Designing an antibody against a RelE/ParE family toxin

An arginine stands near the start of a helix on the target, a type II toxin-antitoxin system toxin of the RelE/ParE family from the Terrabacteria group. Its long side chain ends in a positive charge, and its neighbors are a mix of charged and hydrophobic residues. The binder was an antibody Fv. All structures and effects on binding below were computed, and none was checked by experiment.

Target: MIVPKSVARDLKKLPRGDIARLFGTLESLASDPRPPGCVKLKTKDLGEYRVRVGSYRILYDIDDGELAVAIIAVKRRAEDTYKK

Starting design: VH: QVQLVQSGAEVKKPGSSVKVSCKASGGSLSLTIISWVRQAPGQGLEWMGWIIPLVDDTNYAQKFQGRVIITADESSNTAYMELNSLKSEDTAVYYCAKDANGHSTSPSDSLSPEADIWGQGTMVTVSS VL: DIVLTQTPLSLPVSLGDQASISCRSSQSVVDSDGDSLLHWYLQKPGQSPKLLIYKASNRYSGVPDRFSGSGSGTDFTLKISRVEAEDLGVYFCSQDDKSDRVTFGAGTKLELK

A model of the two together, with the target as the first chain:
């Protein structure tokens, strides 16, 4: 699994409990890169796949040839978290 | 999948320091949040602090602030807890443990399996 | 720090009894997703603690269904419907605030009468 420095920097800004949940999912993706809840995205600029973790989404690519997962971004879910 | 193996038991004199190691195997320490928890004989569990190696962040329980240093060496895949100025009250079994918060209960979550992983414990005895 | 108060501290039982253990937190332990970050562990003599219930009510893998957790916010309960000999030991609740520090309750010793 590959986690770029930019992604690590973004993770550092999050609460520890949220980081723990994201890490749990990242470990799962390393073992099973296409879990039941993953979504293949049409827009290649956002990565090939997405999984949801609480208020967050993990965007990633799969390299089946090298058996590797590359994390592209971790993003907070949109307005649903802030709708009031 | 990840296993945590701790260094062996130690006997220390009051005023000295101890450094306990916690080696991760079967996975990367970088994707792990490590807590250190101790238990004096016949007593309850006492959280000492945590480290997030990937982002180089730590937090310590107020009781241990100034005496405890938690570090990680990603090249050796090992976390460390150092406790300074030892007293007889510091006699305890010291555990490293993976954080339990990774399990998801939300229907909006895709997948979040997390194993409950504790090191085997390290007995530290402080006696004159 | 959040204080967790467990009651009782000692719970004598006969095998086959129902057991109930309380954990009360000094502050809400609910995260932004609505999960209560309150966990239950069992520690048997000479062993590391073992996770039983995570996030108030979810049984960890391999935990028998005679164990159940309930509650939210500040008041939490662990129940054992029929105590077996393997259930004896010390039960701890813990809170694991995603933005702060971890604390444990003092423990409840489940023991034979």
């Amino acid at each position: 699994m590959i986690v770029p420095k930019s992604v690590a920097r973004d993770l550092k800004k999050l609460p520890r409990g949220d980081i723990a949940r994201l890490f749990g999912t990242l470990e799962s993706l390393a073992s099973d890169p296409r879990p039941p809840g993953c979504v293949k995205l049409k827009t290649k600029d956002l990565g090939e796949y997405r999984v949801r973790v609480g208020s967050y989404r993990i965007l990633y690519d799969i390299d089946d040839g090298e058996l590797a997962v590359a994390i592209i971004a971790v993003k907070r879910r949109a307005e649903d978290t802030y709708k009031k | 999948q990840v296993q945590l193996v701790q260094s062996g038991a130690e006997v220390k004199k009051p005023g000295s320091s101890v450094k306990v190691s916690c080696k991760a195997s079967g996975g990367s320490l970088s994707l792990t949040i490590i807590s250190w928890v101790r238990q004096a004989p016949g007593q309850g569990l006492e959280w000492m602090g945590w480290i997030i190696p990937l982002v180089d962040d730590t937090n310590y329980a107020q009781k241990f602030q100034g005496r405890v240093i938690i570090t990680a060496d990603e090249s050796s895949n090992t976390a460390y807890m150092e406790l300074n100025s030892l007293k007889s009250e510091d006699t305890a079994v010291y555990y490293c443990a993976k954080d339990a918060n990774g399990h998801s209960t939300s229907p909006s979550d895709s997948l979040s399996p997390e194993a409950d992983i504790w090191g085997q414990g390290t007995m530290v005895t402080v006696s004159s | 720090d959040i204080v967790l108060t467990q009651t009782p501290l000692s719970l004598p039982v006969s095998l086959g009894d129902q057991a109930s253990i309380s954990c009360r937190s000094s502050q809400s332990v609910v995260d932004s997703d609505g999960d209560s970050l309150l966990h239950w562990y069992l520690q048997k003599p000479g062993q590391s603690p073992k996770l039983l219930i995570y996030k108030a009510s979810n049984r960890y893998s391999g935990v028998p269904d005679r164990f159940s957790g309930s509650g939210s916010g500040t008041d939490f309960t662990l129940k054992i419907s029929r105590v077996e000999a393997e259930d004896l030991g010390v039960y701890f609740c813990s809170q694991d605030d995603k933005s702060d520090r971890v604390t444990f309750g003092a423990g409840t010793k489940l023991e034979l009468k």

H: and L: mark the binder's heavy and light chains, each numbered sequentially, and residues without a prefix belong to the target. Each round was compared with the working design, the best up to that point. The starting design could not be placed reliably on the toxin.

Round 1 made the replacement H:S106D in CDR-H3, where the serine had no dependable contacts to describe. The variant outperformed in silico and became the working design. The aspartate only grazed G54, too little to explain the gain.

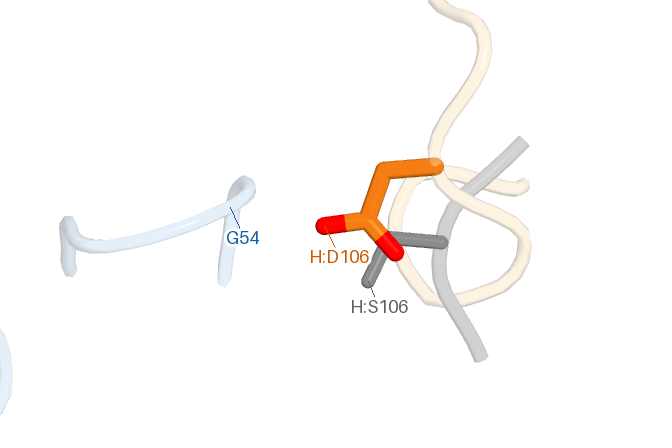
H:S106D is shown near G54, with old side chains gray, new ones orange and target residues blue in the close-ups. Each close-up shows one of several predicted models, with close polar atoms joined by dashes; a bond that most other predictions lack is treated as absent in the text.

Round 2 combined H:T105G and H:A115F, at CDR-H3 positions with no consistent hold on the target. The pair was predicted to be very harmful and was dropped. The binder lost its defined placement, for reasons the contacts did not reveal.

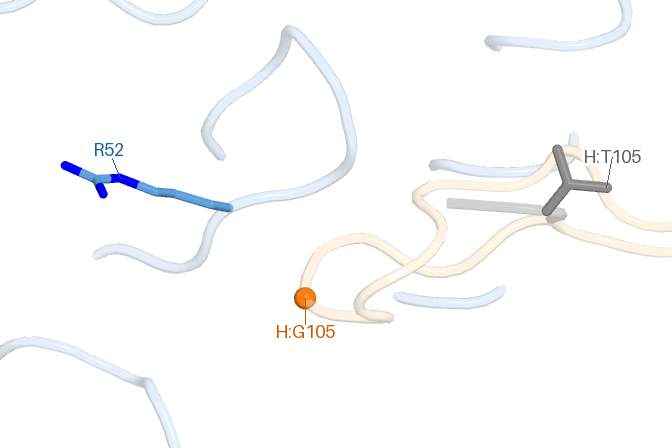
H:T105G is shown near R52, with the variant laid onto the earlier design's pose.

Round 3 brought H:V55L, H:L111G, H:A115F and L:V102T. In CDR-H2, H:V55 had rested against A8 and K12. In CDR-H3, H:L111 had lain against T25 and P35, while H:A115 had no regular partner. L:V102 in CDR-L3 had brushed R16.

This design was predicted to bind more tightly, and all four replacements were kept. The binder shifted, and H:L55 reached L11, I19 and F23 as well as A8 and K12, with a backbone hydrogen bond to K12. L:T102 and H:S35 hydrogen-bonded to R16, whereas H:G111 lightly touched G17 and R21, and H:F115 skimmed R16. Leucine plausibly filled the hydrophobic patch better, and threonine offered arginine a hydroxyl that valine lacks, but neither was tested alone.

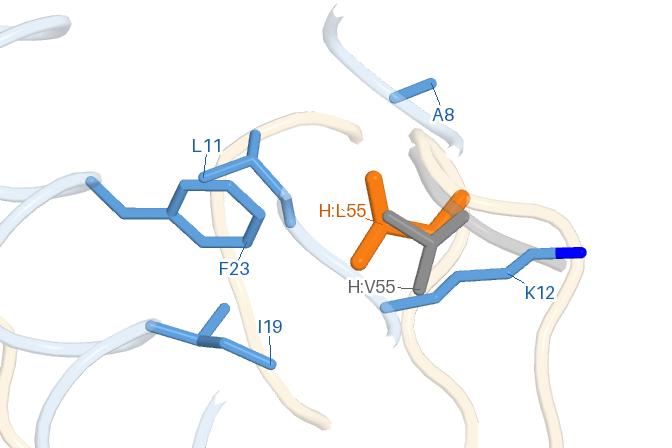
H:V55L is shown with A8, L11, K12, I19 and F23.

Round 4 tried H:S104P and H:P113G in CDR-H3. The serine had no stable contact, and the proline had leaned on R16. Together the replacements were expected to enhance affinity, and both were carried forward. H:P104 met S28, H:G113 kept only a faint touch on R16, and H:G102 gained a backbone hydrogen bond with A20, although some packing elsewhere was lost. Proline restricts a backbone and glycine frees it, so the pair may have reshaped the loop favorably.

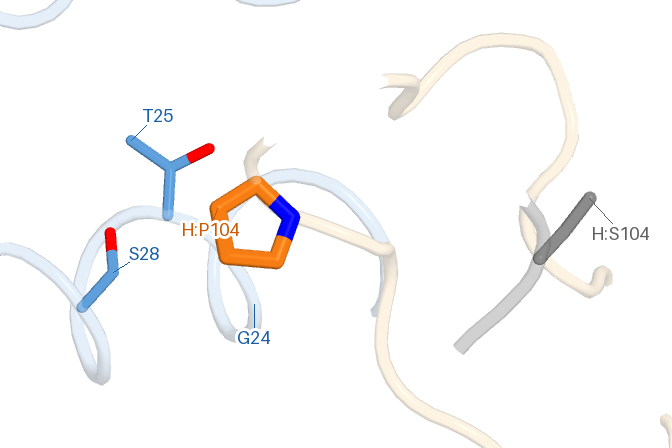
H:S104P is shown with G24, T25 and S28, with the old binder laid onto the new pose.

Round 5 paired H:T105G with H:G113D. The threonine had no lasting contact, and the glycine had just reached R16. The variant underperformed badly in silico and was set aside. H:G105 remained unengaged, and H:D113 lay against R16 without forming a salt bridge. An acid that loses its surrounding water without pairing its charge can be costly, though that explanation was only an inference.

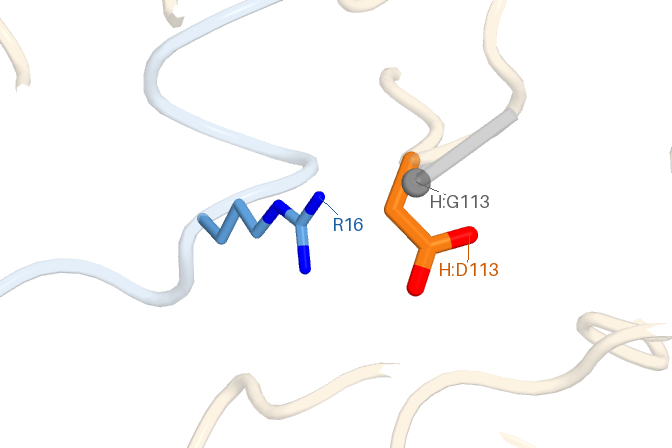
H:G113D is shown beside R16.

Round 6 tested H:S30N in CDR-H1, where the serine had no steady partner. It was predicted to be harmless but offered no gain, so the working design stayed. The asparagine merely brushed F23, suggesting a position at the rim of the interface.

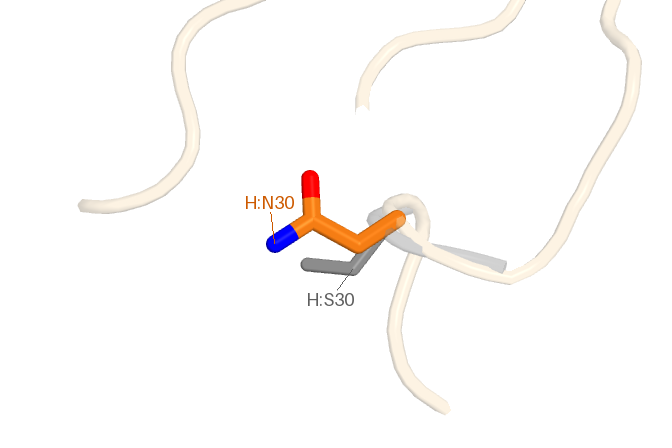
H:S30N is shown with no target residue close enough to be drawn.

Round 7 joined H:T105G to H:S112G. H:T105 had been unengaged, and H:S112 had grazed G17 and R21. Affinity was expected to remain about the same, and the pair was not adopted. Neither glycine held a contact, so the old side chains probably contributed little. This also made H:G113D the likelier cause of the loss in round 5.

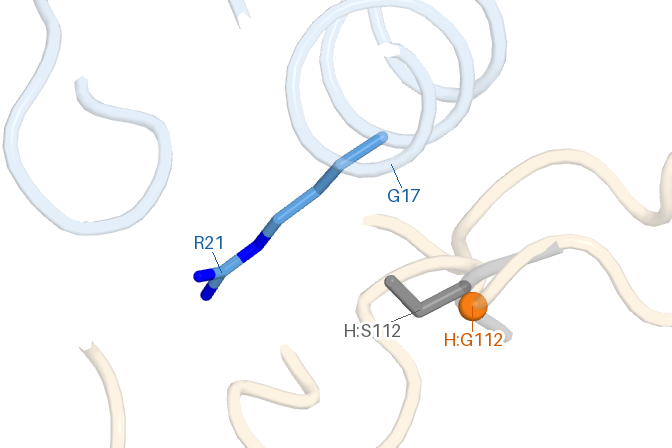
H:S112G is shown with G17 and R21.

Round 8 introduced H:T32V in CDR-H1 with H:S112N and H:G113Y. The old residues had made only light contacts: H:T32 with F23, H:S112 with G17 and R21, and H:G113 with R16. In silico the variant performed on a par with the working design, which was retained. The valine still skimmed F23, the asparagine settled against G17, and the tyrosine found no regular partner. Since H:113 accepted tyrosine here, size alone seemed a poor explanation for the aspartate result.

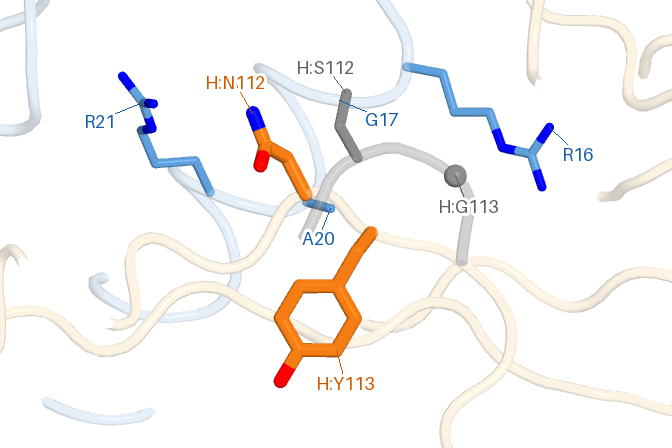
H:S112N and H:G113Y are shown with R16, G17, A20 and R21.

Round 9 made H:S35M, H:I52M and L:D100E. H:S35 had hydrogen-bonded to R16, and H:I52 in CDR-H2 had pressed against I19 and F23. L:D100 in CDR-L3 had lain along P15 and R16, with hydrogen bonds to R16 involving the backbone of each partner. The set was expected to reduce affinity sharply and was discarded. No reliable complex emerged. Methionine lacks serine's hydroxyl and glutamate is longer than aspartate, so the fit around R16 may have suffered, but the blame could not be divided.

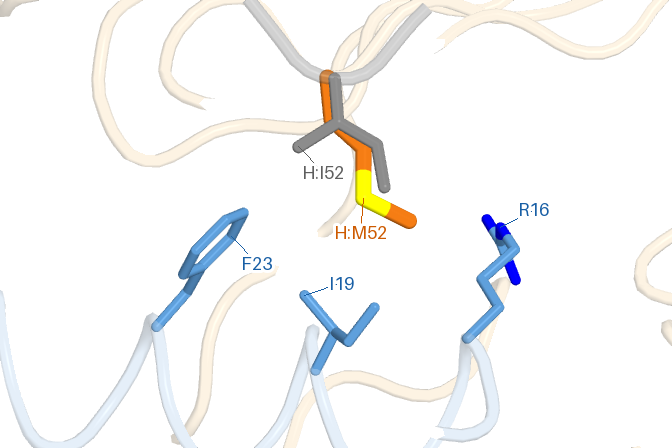
H:I52M is shown with R16, I19 and F23.

Round 10 combined H:W50Q, H:G102D, L:D33E and L:K55Q. H:W50 had rested against R16, and H:G102 had bonded backbone to backbone with A20. L:D33 in CDR-L1 had formed a salt bridge with R21 while sitting near the like charge of D18, and L:K55 in CDR-L2 had been close to the positive R21. The variant was predicted to bind much more weakly and was rejected. Its placement was uncertain. Losing the tryptophan's broad face, or adding a side chain where glycine approached the helix, could have outweighed any relief of repulsion at R21.

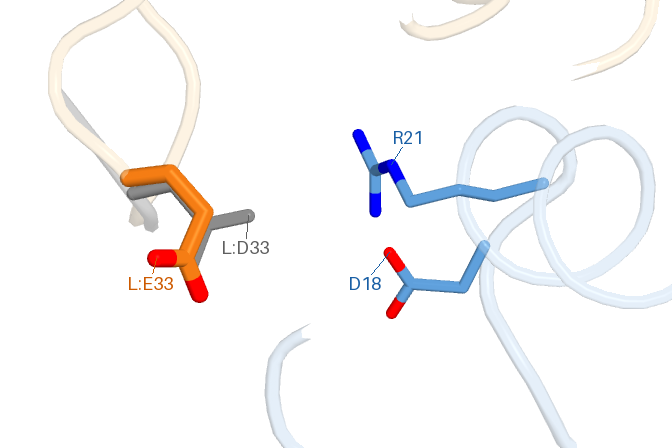
L:D33E is shown with D18 and R21.

Round 11 tried H:I52G, H:G102R and H:F115Y. These positions had supplied packing against I19 and F23, the backbone bond to A20, and a slight touch on R16, respectively. The combination was predicted to be severely harmful and was not kept. It yielded no trustworthy pose. Glycine at H:52 presumably left a hydrophobic gap, and arginine at H:102 may have crowded the helix, though neither effect was isolated.

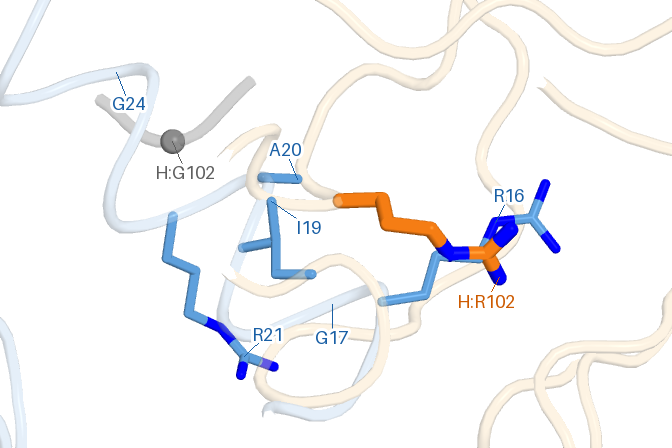
H:G102R is shown with R16, G17, I19, A20, R21 and G24, with the variant laid onto the earlier design's pose.

Round 12 made H:T32Q, H:T105G and H:S112G. H:T32 had grazed F23, H:T105 had no steady contact, and H:S112 had brushed G17 and R21. This variant outperformed in silico and became the working design.

H:Q32 hydrogen-bonded to E27, while H:G105 stayed free and H:G112 skimmed G17. H:I33 regained contact with A20, H:L55 with F23 and H:N101 with G24, although the H:G102 backbone bond was lost. The two glycines alone had been neutral in round 7, which pointed to the glutamine as the source of the gain. Its amide could apparently reach the glutamate, whereas threonine was too short and valine was both short and nonpolar.

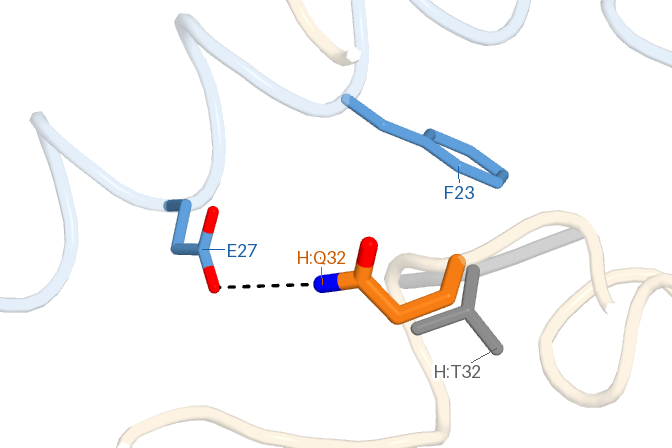
H:T32Q is shown with F23 and E27.

Round 13 paired H:L31E with H:I33A in CDR-H1. The leucine had covered F23, L26 and E27, and the isoleucine R16, I19 and A20. A large reduction in affinity was expected, and the working design stood. The binder shifted, leaving H:E31 against M1, F23 and the like-charged E27, while H:A33 touched only R16. The H:Q32 hydrogen bond disappeared. Repulsion and lost hydrophobic contact probably outweighed a new salt bridge from L:D100 to R16.

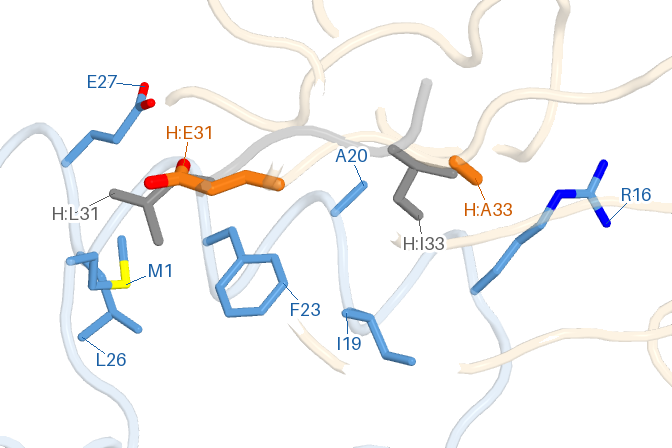
H:L31E and H:I33A are shown with M1, R16, I19, A20, F23, L26 and E27.

Round 14 combined H:S30G, H:L31E, H:D99P and H:S108G. H:S30 had by now brushed F23, and H:L31 had lain across F23, L26 and E27. In CDR-H3, H:D99 had formed a salt bridge with R16 and H:S108 had grazed R21. The variant was predicted to bind far more weakly and was dropped. H:G30 still skimmed F23, but H:P99 and H:G108 held no contacts, and H:E31 retained only its like-charged neighbor E27. The misplaced acid and the missing salt bridge were both plausible causes.

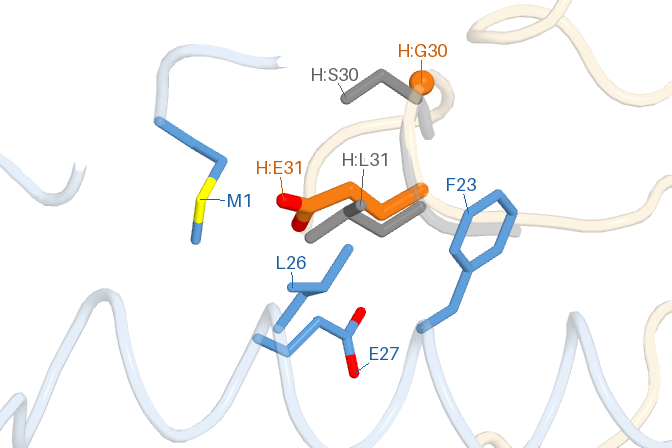
H:L31E and H:S30G are shown with M1, F23, L26 and E27.

Round 15 brought H:S28D, H:L54I, H:G111L and L:D96W. H:S28 in CDR-H1 had been unengaged, and H:L54 in CDR-H2 had nestled against V3 and F23. H:G111 had made a backbone hydrogen bond with G17, and L:D96 in CDR-L3 a salt bridge with R16. The set underperformed heavily in silico and was rejected. The complex could no longer be modeled with confidence. Tryptophan could not replace the charge pairing, and leucine may have obstructed the close approach to G17, but the individual costs remained unknown.

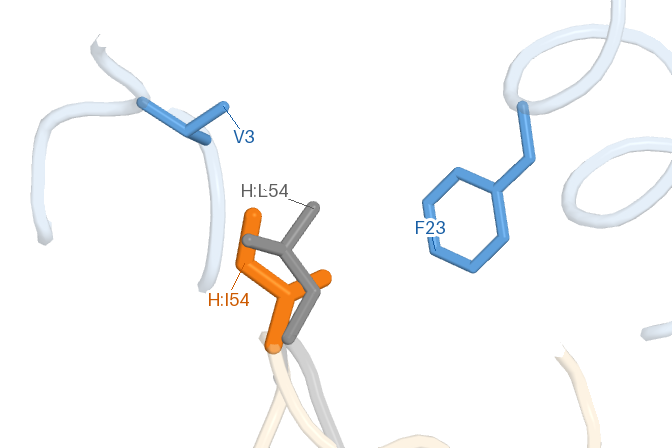
H:L54I is shown with V3 and F23.

The best design overall came from round 12. It carried H:T32Q, H:V55L, H:S104P, H:T105G, H:S106D, H:L111G, H:S112G, H:P113G, H:A115F and L:V102T. It was predicted to bind far more tightly than the starting design, with a confidently modeled interface.

Final design: VH: QVQLVQSGAEVKKPGSSVKVSCKASGGSLSLQIISWVRQAPGQGLEWMGWIIPLLDDTNYAQKFQGRVIITADESSNTAYMELNSLKSEDTAVYYCAKDANGHPGDPSDSGGGEFDIWGQGTMVTVSS VL: DIVLTQTPLSLPVSLGDQASISCRSSQSVVDSDGDSLLHWYLQKPGQSPKLLIYKASNRYSGVPDRFSGSGSGTDFTLKISRVEAEDLGVYFCSQDDKSDRTTFGAGTKLELK

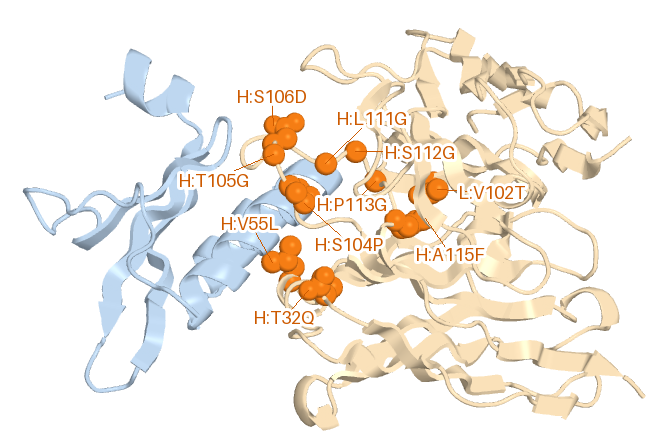
The whole final complex is shown with the target pale blue, the binder pale orange and side chains that differ from the start as orange spheres.

Taken together, the predictions favored a binder that enclosed R16, with aspartates at H:99 and L:96 for salt bridges, L:D100 and L:T102 for hydrogen bonds, and H:W50 alongside. They also favored aliphatic side chains over the neighboring hydrophobic surface: leucines at H:31, H:54 and H:55 and isoleucines at H:33 and H:52 covered F23 and nearby residues such as V3, L11, I19 and L26. A long, neutral hydrogen-bond donor at H:32 suited E27, and glycine at H:111 let the backbone meet G17. H:30, H:105 and H:112 appeared more tolerant.

The models argued against acids at H:31 beside E27 or at H:113, side chains at H:102, shrinking the hydrophobic residues, and removing the partners of R16. Those cautions came from replacements made in groups, so each was less certain than the overall pattern.